# Designing a nanobody against a Nudix hydrolase domain-containing protein

The target is a Nudix hydrolase domain-containing protein.

Target sequence: MKAHKDKALVYCVEAGRLLVFRHVDYSFEEVGIQVPGGSVRSGETPEAAALRELCEETGHDTFVIERELGSDTYDITPYRAEIQNRHFYLARPTAPLPARWFAEEAHDGTAPPTRLEFFWIPLTQGHVLQSGQGALLGAID

Starting nanobody, numbered sequentially along its chain: QVQLVESGGGLVQAGGSLRLSCAASGSDDGFVWMGWYRQAPGKQRELVAAIILDVIIFYADSVKGRFTLSRDNAKNTVYLQMNSLKPEDTAVYYCNVADLRDYWGQGTQVTVSS

Predicted structure:
């Protein structure tokens, strides 16, 4: 039996470029390049989750959600026995951001924070994103 | 303005090798993305290999173990060493680099005869 989870994913776009991150301590083959996102909490809308995750993961609070792009279901097996209902949002920065920066993602305290590096890739390169995260890039006009 | 100079294509027998070169200039901050795409007749252009952020090297599954991508940062030049070439590697190979904008070379033909 696979679990079902709602996830929010964010395409933050400026000047034809997409905000992405890598895990500093992991190789591309292990975890790849990803867009900001995370689980929708109980009682939280997917849009609220999208903005919250974007701000928490990047360490910046200068974003707006522009619109919902759609949703997609994704089986993340074999990483977990889980089906993800992914809700995709378009966002943009409301203030300048660096070309690249480091951030940390805290977790339950049994391991060091996960170290992330944020940077920008051209929107045309979304096929390099891990685990089908580029599925709705075509919905951006 | 960004300028790209591609070289290294040609005709080679199966099992042979070629080395593609793409020299890029004109970016103040250097390029986040440098790599190669290819397009065979009747097919969509596909990513072959790229260096991203100077730390991530991506290879298409069809070329892993046979192609090696490297970068000379001082010259802003990316090289694609193509070994153990197969007829299915026949395509036009395009250099692709990016900073704030996406730039493409004119393409160089690689033909692998059986």
């Amino acid at each position: 039996m696979k679990a079902h989870k709602d996830k929010a994913l964010v395409y933050c776009v400026e000047a034809g470029r997409l905000l992405v991150f890598r895990h500093v301590d992991y190789s591309f083959e292990e975890v790849g390049i990803q867009v900001p996102g995370g689980s929708v909490r109980s009682g939280e809308t997917p849009e609220a989750a999208a903005l919250r995750e974007l701000c928490e993961e990047t360490g910046h609070d200068t974003f707006v959600i522009e619109r919902e792009l759609g949703s997609d279901t994704y089986d993340i097996t074999p990483y977990r026995a889980e089906i993800q209902n992914r809700h995709f949002y378009l966002a943009r920065p409301t203030a300048p951001l660096p070309a690249r920066w480091f951030a940390e993602e805290a977790h339950d305290g049994t391991a060091p924070p996960t170290r992330l590096e944020f940077f920008w890739i051209p929107l045309t390169q979304g096929h390099v994103l891990q685990s089908g995260q580029g599925a709705l890039l075509g919905a951006i006009d | 303005q960004v300028q790209l100079v591609e070289s290294g294509g040609g005709l080679v027998q199966a099992g042979g090798s070629l080395r593609l070169s793409c020299a890029a200039s004109g970016s103040d901050d250097g390029f986040v993305w440098m790599g190669w795409y290819r397009q065979a007749p009747g097919k969509q252009r596909e990513l072959v290999a790229a260096i991203i952020l100077d730390v991530i090297i991506f290879y298409a599954d069809s070329v892993k173990g046979r192609f090696t991508l490297s970068r000379d940062n001082a010259k802003n030049t990316v090289y694609l060493q193509m070994n153990s070439l197969k007829p299915e590697d026949t395509a036009v190979y395009y250099c692709n680099v990016a900073d704030l904008r996406d730039y493409w070379g004119q393409g160089t033909q690689v033909t692998v005869s059986s």

Every structure here is computed, and every binding outcome comes from assessing those models rather than from measurement.

## 1. Positions 32 and 53

What do V32T in CDR1 and L53Y in CDR2 do to the starting design? They are expected to enhance affinity, and both are carried forward.

The binder's Leu53 lay against target Arg100, Glu117 and Phe119. Tyrosine keeps the arginine contact and adds a hydrogen bond to the target's Ala99 backbone, while neighbouring Asp54 gains a salt bridge to that arginine. These polar links may outweigh the binder's losses: Ile56 leaves target Arg22 and Phe28, and Thr32 lacks valine's faint contact with target Phe119 and Trp120.

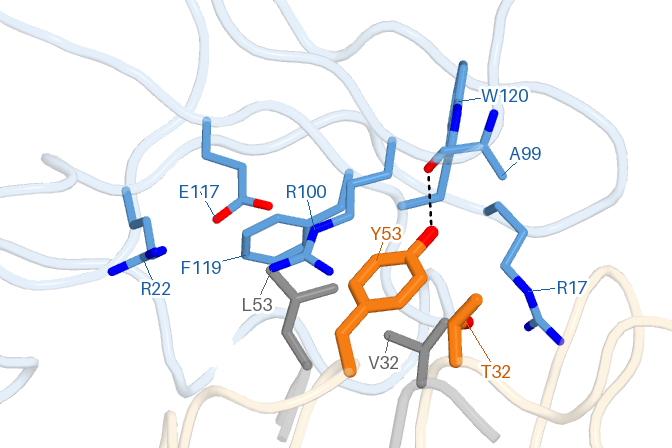
L53Y and V32T near target Ala99, Arg100 and Phe119, with old side chains gray, new ones orange and target residues blue. These views use one predicted model apiece and draw its polar contacts as dashes; the description keeps to bonds found in a majority of the models.

## 2. Positions 52 and 100

How do I52M in CDR2 and L100R in CDR3 compare with the best design so far? This variant is predicted to bind worse and is set aside.

The binder's Ile52 rested against target Phe119 and Ile121, and its Leu100 grazed target Ala15 and Arg17. Methionine is more flexible than isoleucine, and a new arginine could repel the target's, but with no reliable model of the complex these remain guesses.

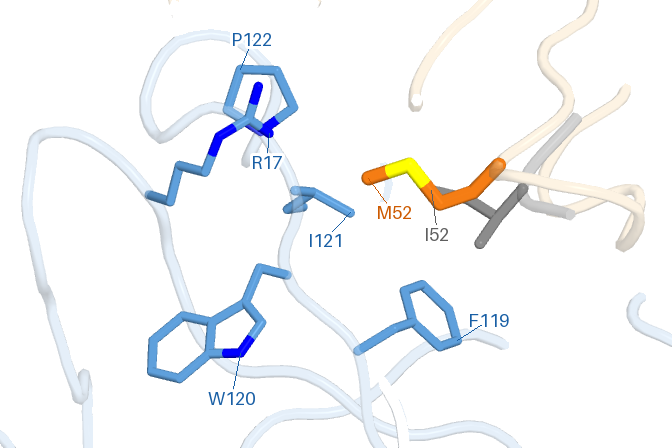
I52M beside target Phe119 and Ile121.

## 3. Positions 53 and 101

What if Y53L restores leucine while R101Y changes CDR3? The pair comes out behind in the prediction, so neither is kept.

Leucine cannot make the side-chain hydrogen bond that binder Tyr53 gave to target Ala99, and binder Arg101 had no lasting contact to lose. The variant's placement is uncertain, and neither mutation can be blamed alone.

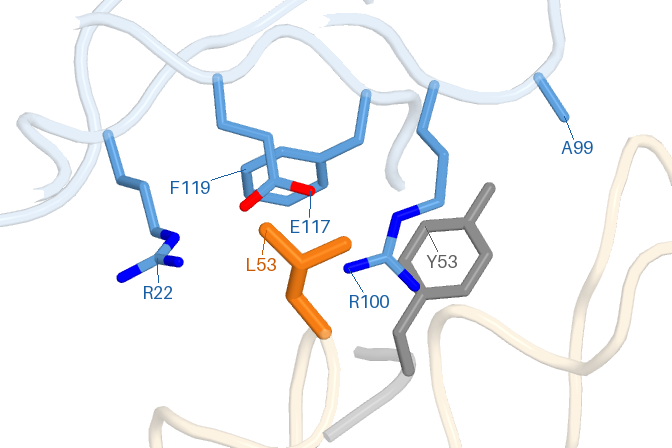
Y53L near target Ala99 and Arg100.

## 4. Positions 98, 101 and 102

Now take A98V, R101Y and D102L, all in CDR3: what follows? A large predicted gain makes this the best design so far.

Where the binder's Ala98 made no stable contact, valine meets target Arg17, Trp120 and Pro122. Its Asp102 only brushed target Pro122 and Thr124, whereas leucine settles against Gly16, Arg17 and Pro122. The new tyrosine just skims target Arg17. Proline, tryptophan and an arginine's carbon stem all offer nonpolar surface, which plausibly suits valine and leucine.

The pose also shifts. Binder Thr32 and the Asp29 backbone form hydrogen bonds with target Arg100, and Thr32 reaches target Phe119. The binder gives up its Asp54 salt bridge and Val55's contact with target Arg22.

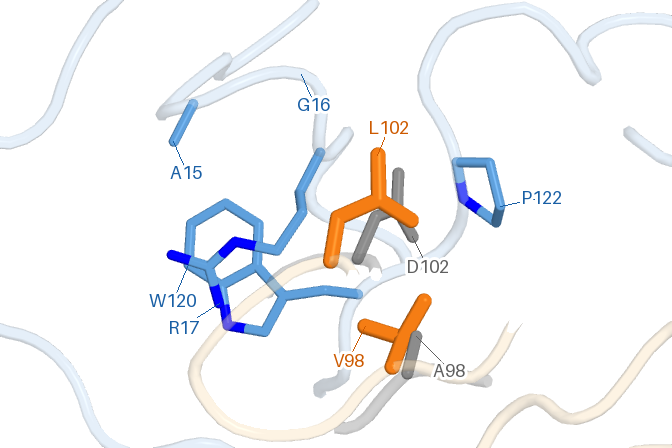
D102L and A98V by target Arg17, Trp120 and Pro122, with the old binder laid onto the new pose.

## 5. Positions 53 and 55

How does Y53L fare in this pose, paired with V55D in CDR2? The variant is predicted to bind better and becomes the best design so far.

The binder's Tyr53 had been hydrogen-bonded to target Glu117; leucine instead spreads across Arg22, Glu117 and Phe119. Binder Val55 touched target Phe28, but aspartate finds no regular partner, and Ile52 also leaves that ring. Binder Thr32 now leans on target Arg100 and hydrogen-bonds to the Trp120 backbone, while Trp33 gains target Val128. Both CDR1 hydrogen bonds to target Arg100 disappear.

Y53L has now appeared in a predicted loss and a predicted gain, so its value may depend on the pose and the accompanying mutation.

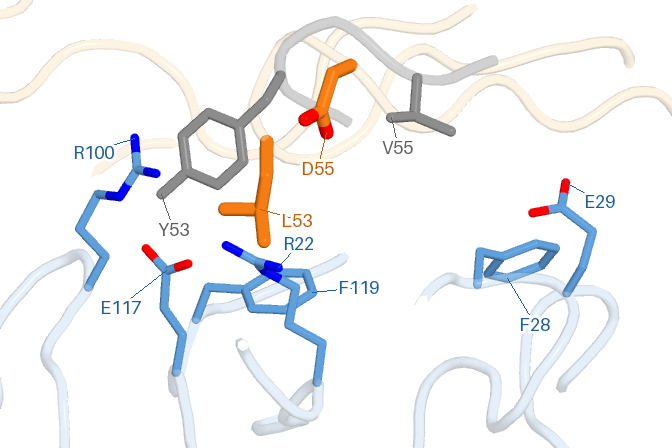
Y53L and V55D near target Arg22, Phe28, Glu117 and Phe119.

## 6. Positions 53, 56 and 96

What comes of L53Q and I56F in CDR2, with N96Y in CDR3? They are expected to reduce affinity sharply and are dropped.

Polar glutamine replaces the binder leucine that covered target Phe119. Larger rings replace binder Ile56, which met target Phe28, and Asn96, at the edge of target Pro122. Crowding is conceivable, but no dependable pose emerges to show it.

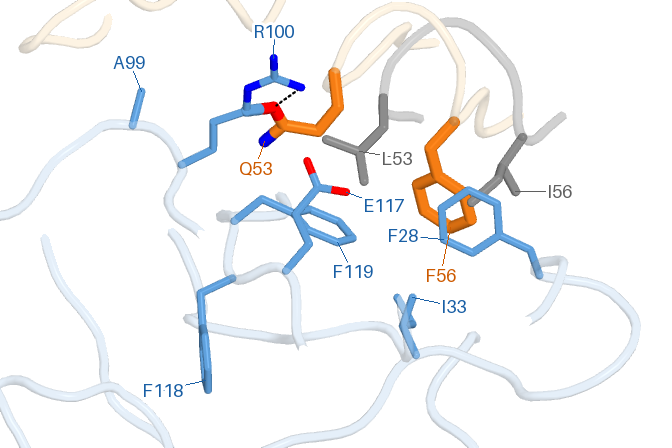
L53Q and I56F near target Phe28, Glu117 and Phe119.

## 7. Positions 96 and 100

And N96T with L100F, both in CDR3? The result is a large predicted loss, leaving the best design so far unchanged.

The binder's Leu100 sat against target Ala99, its backbone hydrogen-bonded to target Arg17, while Asn96 was peripheral. A rigid ring might disturb that arrangement, though the new complex is too uncertain to tell.

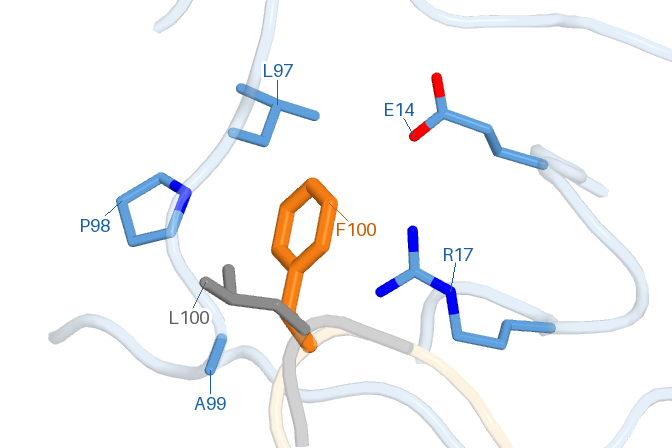
L100F near target Arg17 and Ala99, with the variant laid onto the earlier design's pose.

## 8. Positions 52 and 58

Where do I52M and F58I take CDR2? They fall far behind in the prediction and are discarded.

Methionine keeps binder Ile52's contacts with target Ile33 and Phe119 and adds Ile121. But binder Phe58 spanned target Phe28, His127 and Val128, and isoleucine merely grazes the valine. Binder Trp33 also loses target Val128, and Leu102 loses target Gly16. Removing the broad aromatic face is a likely cost, although methionine is not cleared.

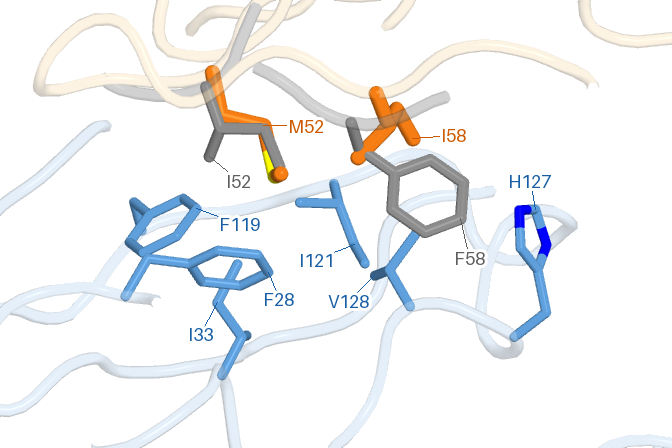
I52M and F58I among target Phe28, Phe119, His127 and Val128.

## 9. Positions 29 and 102

What about D29R in CDR1 with L102M in CDR3? This variant is predicted to bind much worse and goes no further.

Arginine loses binder Asp29's slight contact with target Ala99. Methionine keeps Leu102's contacts with target Gly16 and Pro122 but misses Arg17. Leucine's branched shape may fit better, and the charge reversal may be unwelcome near target Arg100, but these modest contact changes hardly explain so large a drop.

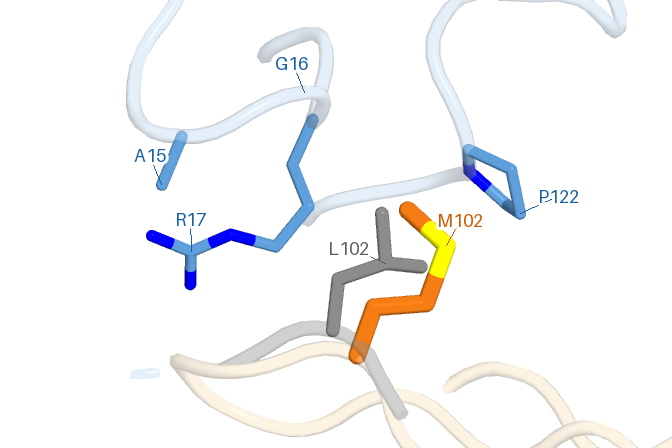
L102M beside target Gly16, Arg17 and Pro122.

## 10. Positions 31 and 52

What happens when I52M is paired with F31I in CDR1? Predicted affinity drops steeply, and both are left behind.

The binder's Phe31 had no consistent target contact, though it might support its loop, while Ile52 met target Ile33 and Phe119. The model cannot place this variant with confidence. Every variant with Met52 has trailed, always with a second mutation present.

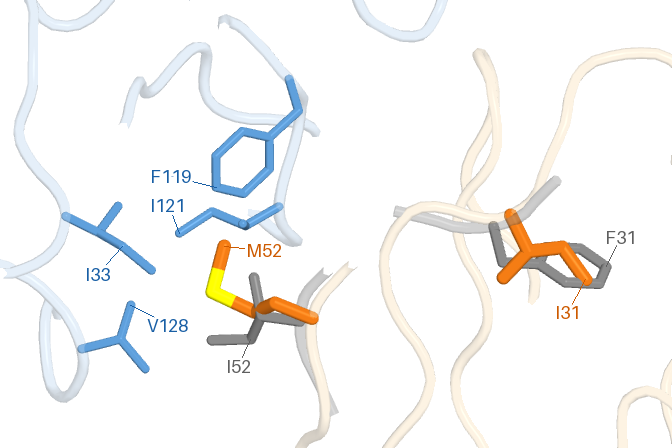
I52M and F31I with target Ile33 and Phe119, the variant laid onto the earlier design's pose.

## 11. Positions 52 and 96

How do I52L in CDR2 and N96F in CDR3 fare? They too are expected to reduce affinity greatly and are not retained.

Leucine has isoleucine's size but branches farther from the backbone, perhaps altering the fit against target Ile33 and Phe119. Phenylalanine adds bulk near target Pro122. Without a trustworthy pose, the two effects cannot be separated.

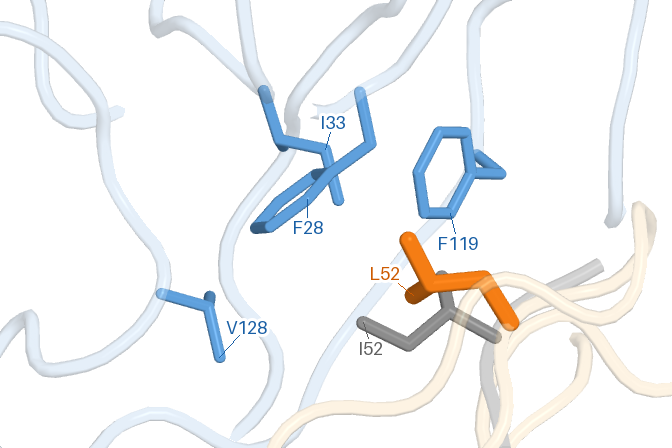
I52L near target Ile33 and Phe119, with the variant laid onto the earlier design's pose.

## 12. Positions 33, 53 and 100

Suppose W33I, L53Y and L100V change all three CDRs: what then? The variant lands far behind in the prediction and is rejected.

The binder's Trp33 covered target Ile121, Pro122 and Val128, a span isoleucine would struggle to match. Valine shortens the side chain facing target Ala99, and tyrosine replaces the leucine against target Phe119. No convincing complex shows which matters most.

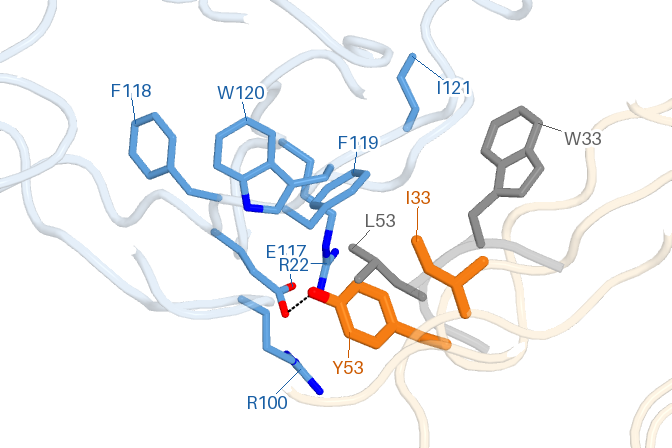
L53Y and W33I near target Glu117, Phe119 and Ile121.

## 13. Positions 53, 54 and 100

What is the effect of L53S and D54Q in CDR2, with L100I in CDR3? It is a large predicted loss, so the best design so far stands.

Binder Ser53 hydrogen-bonds to target Glu117 and still touches Phe119, but lacks leucine's contact with Arg22. Binder Gln54 remains marginal to target Arg100, and Ile100 preserves leucine's contacts. Binder Asp55 gains a salt bridge to target Arg22, which Ile56 also reaches, while Leu102 loses target Gly16. New polar links evidently do not guarantee a predicted gain, perhaps because exposed ones compete with water.

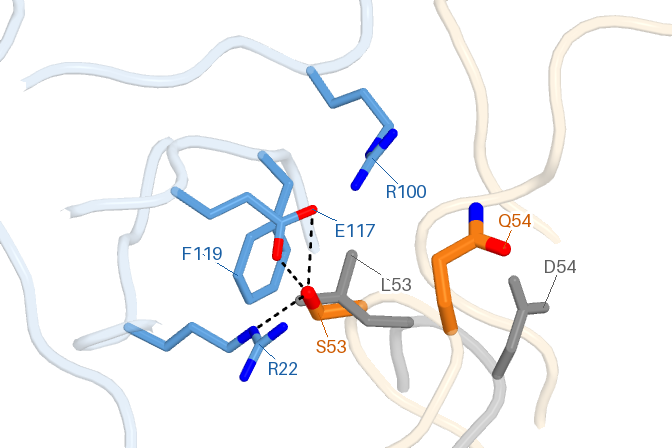
L53S and D54Q near target Arg22, Arg100 and Glu117.

## 14. Positions 99 and 102

How does CDR3 respond to D99G and L102S? The variant is predicted to bind far worse and is not adopted.

Binder Gly99 makes a backbone hydrogen bond to target Arg17, which aspartate only brushed. Ser102, however, gives up leucine's fit against target Gly16 and Pro122 and scarcely reaches Arg17. Binder Trp33 also slips off target Val128. Lost nonpolar coverage is a plausible cause, and glycine may loosen the loop.

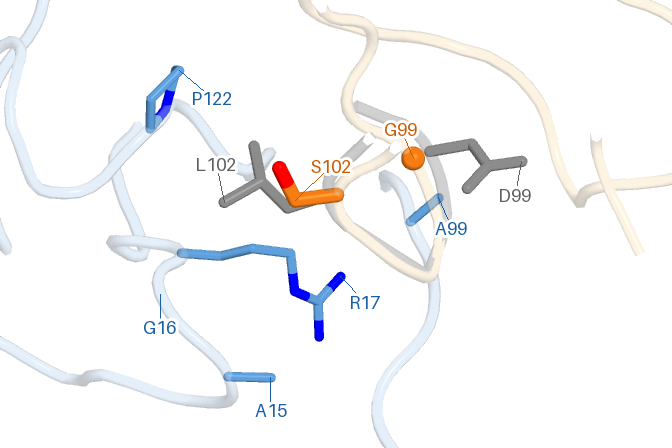
L102S and D99G near target Gly16, Arg17 and Pro122.

## 15. Positions 56 and 101

What do I56V in CDR2 and Y101D in CDR3 bring? They are expected to reduce affinity substantially, and neither is kept.

Valine trims the binder side chain that met target Phe28, and aspartate replaces a tyrosine only lightly touching target Arg17. The binding mode is unresolved, so contacts offer no explanation.

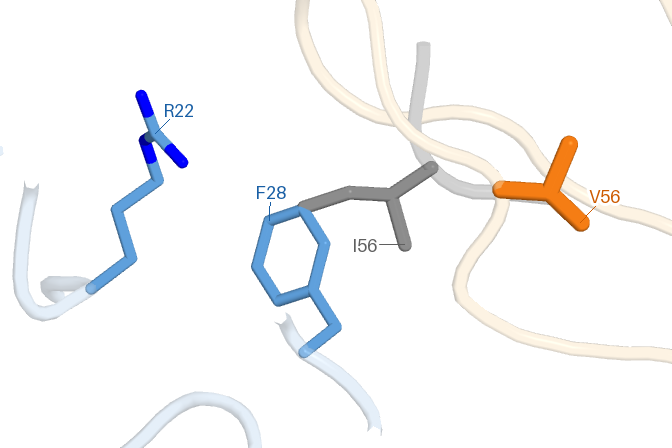
I56V near target Arg22 and Phe28.

## What the target asks of a binder

The best design overall is variant 5, carrying V32T, V55D, A98V, R101Y and D102L, with Leu53 restored. It is predicted to bind far better than the start, with moderate confidence in its modelled interface.

Final sequence: QVQLVESGGGLVQAGGSLRLSCAASGSDDGFTWMGWYRQAPGKQRELVAAIILDDIIFYADSVKGRFTLSRDNAKNTVYLQMNSLKPEDTAVYYCNVVDLYLYWGQGTQVTVSS

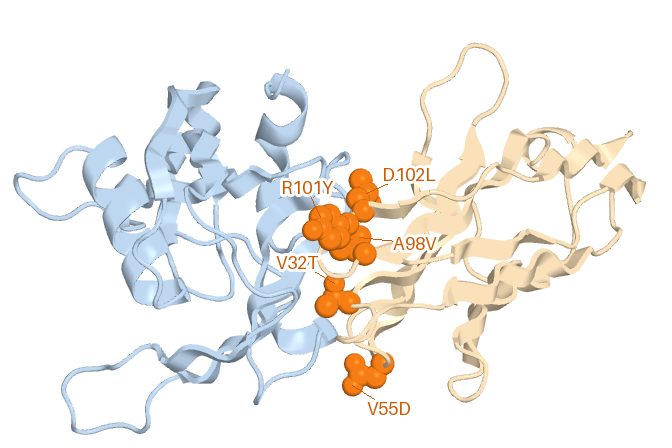
The final complex, with the target pale blue, the binder pale orange and side chains that differ from the start as orange spheres.

The predictions favor a largely nonpolar interface, although mutations always came in groups, so individual preferences are inferences. In CDR3, they favor the branched, hydrophobic Val98 and Leu102 around target Arg17 and Pro122, with Leu100 against target Ala99 and its backbone bonded to Arg17.

In CDR2, they favor aliphatic Ile52 and Leu53 over target Phe119, Ile56 against target Phe28, and aromatic Phe58 across target Phe28, His127 and Val128. In CDR1, small, polar Thr32 bonds to the target's Trp120 backbone, and broad Trp33 covers target Ile121, Pro122 and Val128. Framework Tyr37 and Leu47 meet target Thr124 and His127, respectively.

In this pose, the predictions argue against shrinking the binder's aromatics at 33 and 58, putting polar side chains at 53 or 102, or adding rings at 96. Even conservative swaps at 52, 56, 100 and 102 appear in variants that fall behind, suggesting that shape matters as well as hydrophobicity.